Nanobody substitutions against CutA

The target is the divalent-cation tolerance protein CutA from a Thorarchaeota archaeon, possibly a single domain of it.

Target sequence: MSPDDTFGFGTLYICISFTIGCMTEYKLAITTCPADEAYKLAKVIAESRKAACVNIIENVHSIFHWKGNLETSRESILMLKTLEEHLKELQAVVEESHSYEVPEFVVVDIESGAKAYLEWISDVVG

Starting nanobody (VHH, 125 residues): EVQLLESGGGLVQPGGSLRLSCAASGRTSRLKAMGWFRQAPGKGREFVATITIILKVPYYGDSVKGRFTISRDNSKNTAYLQMNSLRAEDTAVYYCAATKGGYRGLYDESEYNYWGQGTQVTVSS

Modelled complex:
């Protein structure tokens, strides 16, 4: 086994990653809401064009800490597909329309996906 | 702050209808929902109905579901409670309430920040 290949490989990997990081950043944002509000909230978000797609995941059983107690509730999760550049405006749409005073808005990176699908996200949100 | 002006109570026969109104004034921009609770003599407050302001999603207590309809005119900052098929057990003081929102849900009276003075509804033959 040769010990000298790791240096060259690491350098190339860094350059590839650096180039990819300068392009479009696709994001998955997540919020939760009461089940009865999910469809109307999802529709308002989609109509804003700050997310290309809103998935509704129903029958969510939430278990959480609240004011020193362990609480439960039944909710829906909304998954919002968008670009990093639209996140601030997307969060504002969610907060304005949501019945919670401080609603969940958690963001994760979309590391990869089908090229045509990701381009579609960009096309819808502009 | 927010003030809630209630109207529409009164005396009605069983099976009849009444419509309550609640107009919000003051700093209403942060309100998330408006609705009603009721209190019969010797009982605690019972959730009746609430409606979310932006999306207009209604919520009803089990005892009134199917008979009462809540709605809202956002241009007037006014909520309405249409009460149909009234029964003697609907007799109570009805309190309009409004909330800036909360995580515990809209059924819990502790989540409501603003309260009207109440209007009497009496269902009697």
């Amino acid at each position: 086994m040769s010990p000298d290949d790791t240096f060259g490989f690491g350098t190339l990997y860094i350059c590839i990653s650096f180039t990819i990081g300068c392009m479009t950043e696709y994001k998955l944002a997540i919020t939760t809401c009461p089940a009865d509000e999910a469809y109307k909230l999802a529709k308002v978000i989609a109509e804003s064009r700050k997310a290309a797609c809103v998935n509704i995941i129903e029958n969510v059983h939430s278990i959480f800490h609240w004011k020193g107690n362990l609480e439960t509730s039944r909710e829906s999760i909304l998954m919002l597909k968008t670009l990093e550049e639209h996140l601030k405006e997307l969060q504002a749409v969610v907060e304005e329309s949501h019945s919670y005073e401080v609603p969940e808005f958690v963001v994760v990176d979309i590391e990869s996906g089908a090229k045509a699908y990701l381009e579609w996200i960009s096309d819808v949100v502009g | 702050e927010v003030q809630l002006l209630e109207s529409g109570g009164g005396l009605v026969q069983p099976g009849g209808s009444l419509r309550l109104s609640c107009a919000a004034s003051g700093r209403t921009s942060r309100l998330k929902a408006m609705g009603w609770f009721r209190q019969a003599p010797g009982k605690g407050r019972e959730f009746v109905a609430t409606i979310t302001i932006i999306l207009k999603v209604p919520y009803y207590g089990d005892s009134v579901k199917g008979r009462f309809t809540i709605s809202r005119d956002n241009s007037k900052n006014t909520a309405y409670l249409q009460m149909n098929s009234l029964r003697a057990e609907d007799t109570a003081v009805y309190y309009c309430a409004a909330t800036k929102g909360g995580y515990r849900g809209l059924y819990d009276e502790s989540e409501y920040n603003y309260w009207g003075q109440g209007t009497q509804v009496t269902v009697s033959s």

The target site spans helix residues D36, E37, K40, L41, V44 and E95 to S97, strand residues W66 and E71, and loop residues P34 and H98 to E101. Numbering runs sequentially along each chain, with no antibody scheme. Every structure and binding effect here is computed, so however believable, none is a measurement. Substitutions are always in the nanobody, and each step modifies the best design so far, initially the starting sequence.

Step 1. K32→Q/G102→F/Y103→L sends computed binding sharply down. Before the change, K32 in CDR1 hydrogen-bonds to the backbone of target E95 and H98. In CDR3, G102 grazes target S99 to E101, and Y103 rests against target F64, W66 and Y100. The variant has no reliable placement, so lost charge, added bulk and a missing aromatic ring are all possible causes.

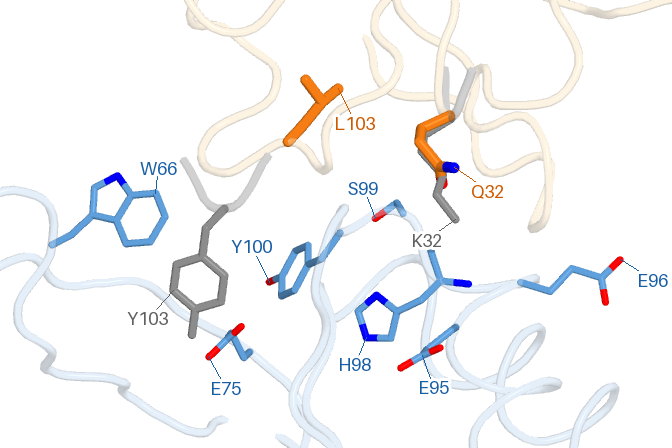
Y103→L and K32→Q, overlaid on the earlier pose near target W66, E95, H98 and Y100, with old side chains gray, new ones orange and target residues blue. These views use one predicted model apiece and draw its polar contacts as dashes; only those that persist from model to model count as bonds in the text.

Step 2. With G102→S/Y103→H, computed binding goes up. S102 forms backbone-to-backbone hydrogen bonds with target S99 and E101, which glycine only brushed. H103 gives up target F64 and Y100, keeps W66 and hydrogen-bonds to E101. Histidine plausibly suits this spot by offering a ring to the tryptophan and a donor to the glutamate. The pair is carried forward, and neither can be credited alone.

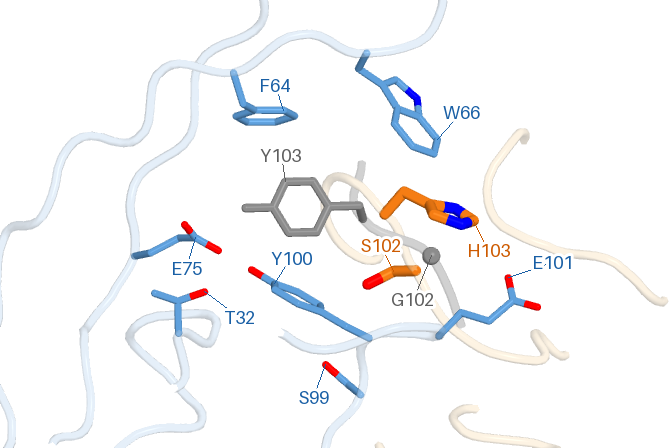
Y103→H and G102→S beside target W66, S99, Y100 and E101.

Step 3. K56→Y/G101→S brings a large drop in computed binding. K56 in CDR2 had a backbone hydrogen bond to target K40, while G101 in CDR3 lay lightly against target S99 to E101. No trustworthy pose emerges to explain the drop, though serine may restrict a backbone shape that glycine allows.

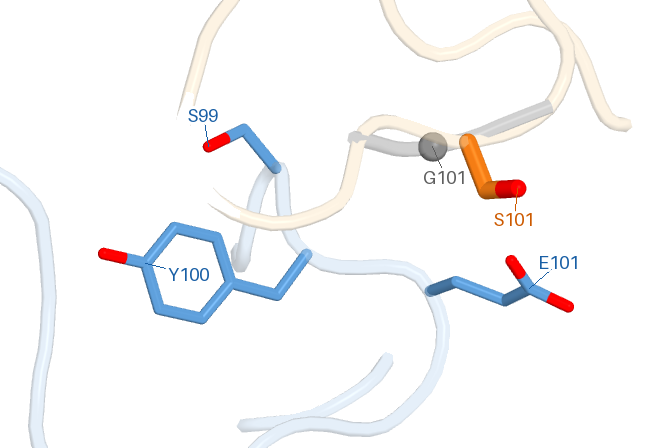
G101→S near target S99, Y100 and E101.

Step 4. Computed binding goes down with S102→R/R104→F. R102 retains the backbone bonds, contacts target P34, S99 and Y100, and adds a salt bridge to target E37. F104 stays against target W66 and E71 and reaches F64, but cannot form arginine's salt bridge to E71. That loss, or the cost of ordering a long side chain at 102, may outweigh the gains, although the contacts do not settle it.

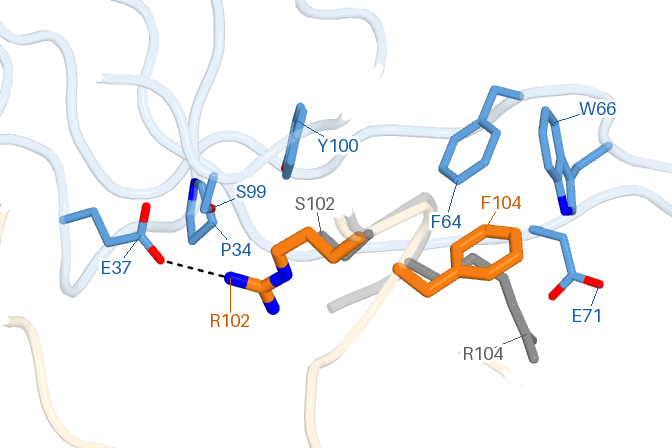
S102→R and R104→F among target P34, E37, F64, W66 and E71.

Step 5. I54→T/L55→M/S102→P lowers computed binding steeply. In CDR2, T54 stays against target E96 and S97 and bonds to the E96 backbone. M55 gains target E37 and a backbone bond to K40, but lets go of V44. P102 touches target Y100 and loses serine's backbone bonds, probably in part because proline has no amide hydrogen. The nanobody's K32, K56 and R104 also lose their links to target E96, K40 and W66, respectively.

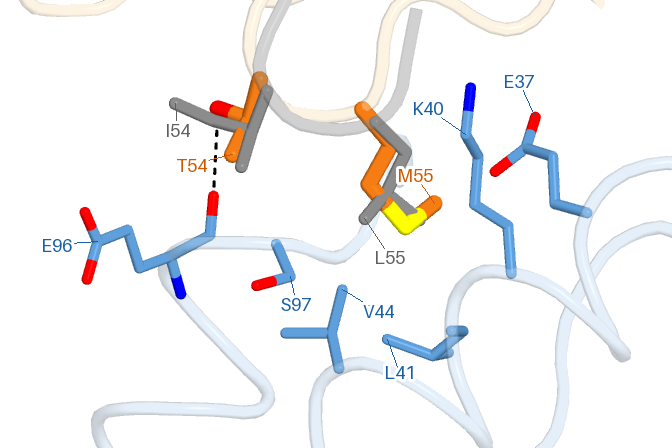
L55→M and I54→T beside target K40, L41, V44, E96 and S97.

Step 6. For I54→A/K56→E/S110→D, computed binding rises. The smaller A54 keeps target S97 and releases E96. E56 preserves the backbone bond to target K40, while position 110 in CDR3 has no lasting target contact before or after. These contacts do not explain the gain, though an acid may be a better neighbor for K40 than another lysine. All three substitutions are kept in the new best design so far, where the nanobody's R104 contacts W66 without its earlier salt bridge.

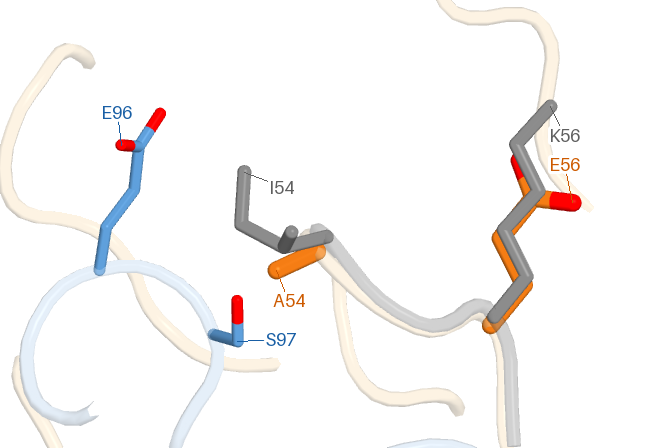
I54→A and K56→E, with target E96 and S97.

Step 7. T52→E/V57→D takes computed binding far down. In CDR2, T52 had skimmed target E37 and S99, and V57 had leaned on target D36 and E37. The variant cannot be placed with confidence. Repulsion is a reasonable inference, since both new carboxylates would face an acidic patch.

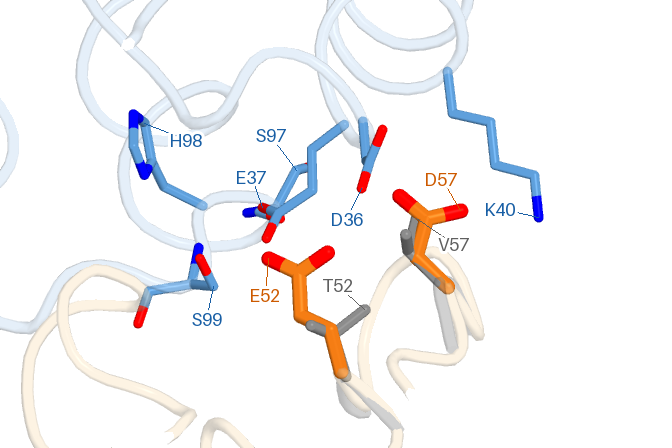
V57→D and T52→E, overlaid on the earlier pose near target D36, E37 and S99.

Step 8. A large fall in computed binding follows S102→P/H103→Y. P102 touches target Y100 and holds a backbone bond to E101, but loses the one to S99. Y103 contacts target W66 and V102, without histidine's bond to E101. Both changes thin the hydrogen bonding to this target loop, which likely explains the fall.

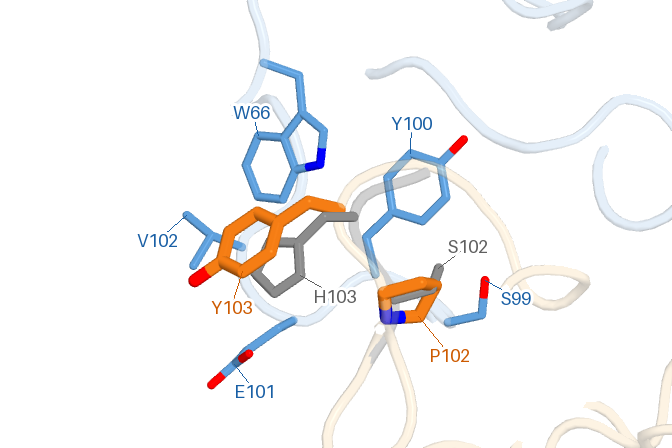
H103→Y and S102→P beside target W66 and S99 to V102.

Step 9. K32→R/Y59→R/G101→R drives computed binding down heavily. R32 bonds to the backbone of target E95 and H98 but misses E96, which lysine reaches in the best design so far. In CDR2, R59 replaces tyrosine's hydrogen bond to target E37 with salt bridges to D36 and E37. R101 pairs with target E101 but sits near the like-charged K67.

Elsewhere, the nanobody's L55 loses target V44, S102 loses its bond to S99, and H103 bonds to W66 instead of E101. The new salt bridges seem not to repay this disturbance.

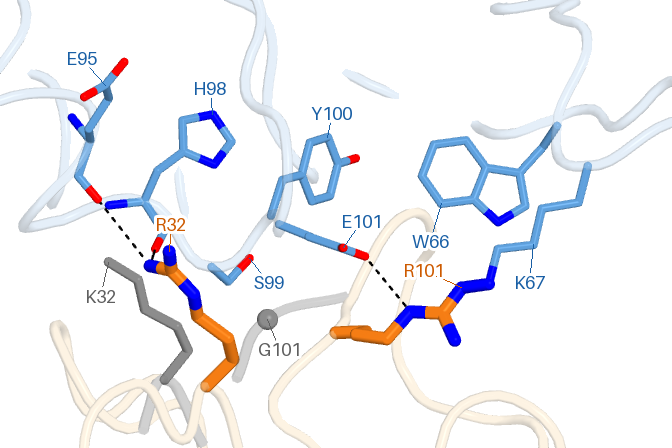
K32→R and G101→R near target K67, E95, H98 and E101.

Step 10. Under L55→I/Y59→F/G101→S, computed binding drops a long way. L55 had nestled among target K40, L41, V44 and S97, and isoleucine branches closer to the backbone. F59 lacks the hydroxyl that could bond to target E37, and position 101 again gains a side chain. Without a dependable pose, the causes remain uncertain.

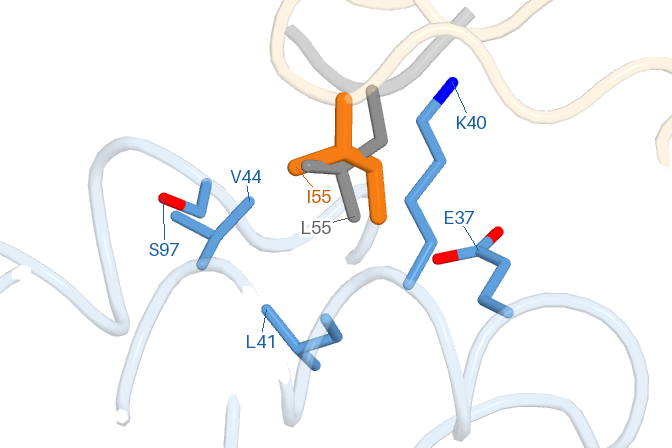
L55→I among target K40, L41, V44 and S97.

Step 11. T52→E/Y59→E/G101→M pushes computed binding sharply down. No convincing complex is predicted. The glutamates would sit near target E37, with E59 replacing a hydrogen-bond donor, so repulsion is again plausible. M101 may also crowd the target loop that glycine grazed.

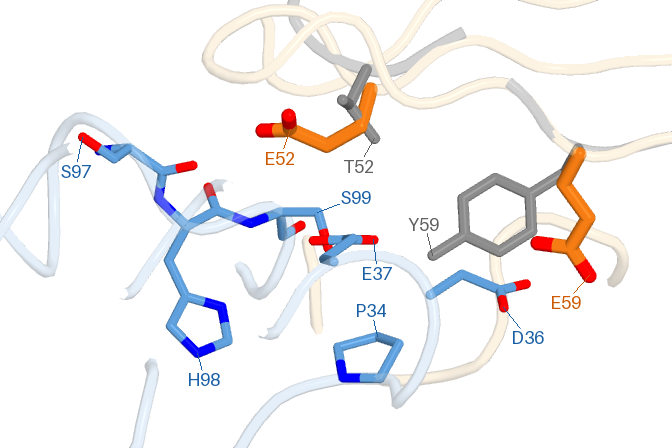
Y59→E and T52→E, overlaid on the earlier pose near target D36, E37 and S99.

Step 12. Computed binding falls steeply with K32→G/L55→I. G32 has no persistent contact, losing lysine's bonds to the backbone of target E95, E96 and H98. I55 keeps target K40 and L41 but no longer reaches V44 or S97. A new contact between nanobody K100 and target E101 apparently cannot offset these losses.

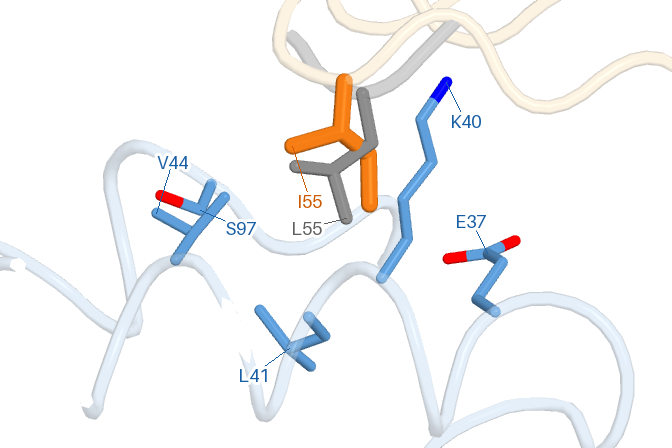
L55→I with target E37, K40, L41, V44 and S97.

Step 13. K32→R/G101→P/R104→Y causes a large decline in computed binding. R32 leaves lysine's backbone partners for target S99 and E101. P101 gains a backbone bond to target E101, but neighboring S102 loses its own backbone bonds. Y104 moves from target W66 to P34, S73 and Y100. Nanobody R30 gains a salt bridge to target E101, while L55 loses V44. The pattern suggests a shifted, poorer fit.

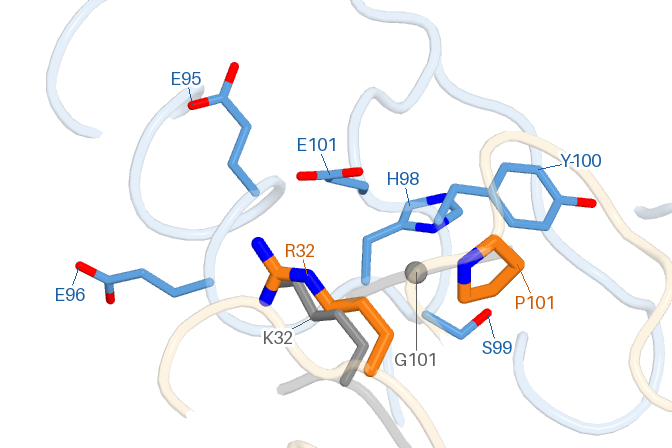
K32→R and G101→P beside target E95, E96 and H98 to E101.

Step 14. With K32→T/V57→H, computed binding goes far down, and no reliable pose is found. Threonine is probably too short to reach lysine's partners in the target backbone. Histidine may also be too bulky for valine's place against target D36 and E37.

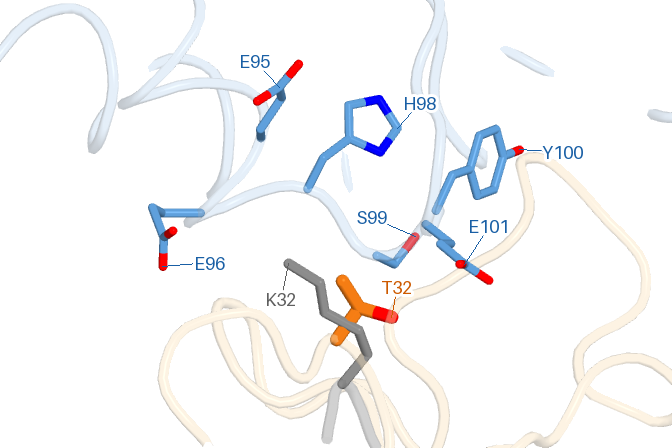
K32→T near target E95, E96 and H98.

Step 15. L55→V/V57→T/Y59→I cuts computed binding severely. V55 keeps leucine's neighbors but loses the backbone bond to target K40. T57 and I59 both retain target E37 and lose D36, and tyrosine's hydrogen bond to E37 disappears. Nanobody Y107 gains a bond to target D36, seemingly too little to make up for the looser CDR2.

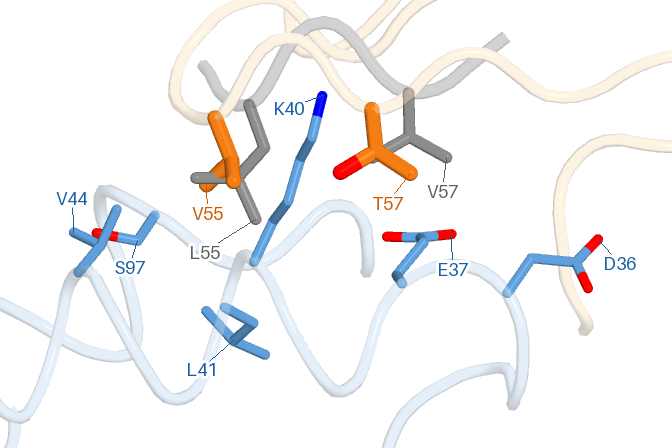
L55→V and V57→T beside target D36, E37, K40, L41 and V44.

The best design overall comes from step 6 and carries I54→A/K56→E/G102→S/Y103→H/S110→D. Its computed binding is far above the starting design's, and its interface is predicted with confidence.

Final sequence: EVQLLESGGGLVQPGGSLRLSCAASGRTSRLKAMGWFRQAPGKGREFVATITIALEVPYYGDSVKGRFTISRDNSKNTAYLQMNSLRAEDTAVYYCAATKGSHRGLYDEDEYNYWGQGTQVTVSS

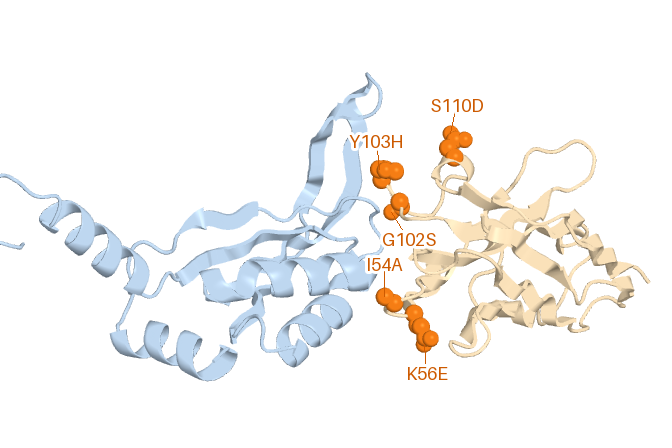
The final complex, with the target pale blue, the nanobody pale orange and side chains that differ from the start as orange spheres.

Every step combines substitutions, so the preferences at single positions are inferences. In CDR1, the predictions favor lysine at 32, long enough to donate hydrogen bonds to the backbone of target E95, E96 and H98. In CDR2, they favor leucine at 55 against target L41 and V44, with compact valine at 57 and hydrogen-bonding tyrosine at 59 over target D36 and E37. Alanine suffices at 54, and glutamate suits 56, beside target K40.

In CDR3, the predictions favor glycine at 101 and serine at 102, whose backbone pairs with target S99 and E101. They also favor histidine at 103, linking target W66 and E101, and arginine at 104 against W66. They argue against acids at 52, 57 or 59, proline at 102, any tested replacement for the nanobody's K32, L55 or G101, and new salt bridges that come at the cost of these contacts.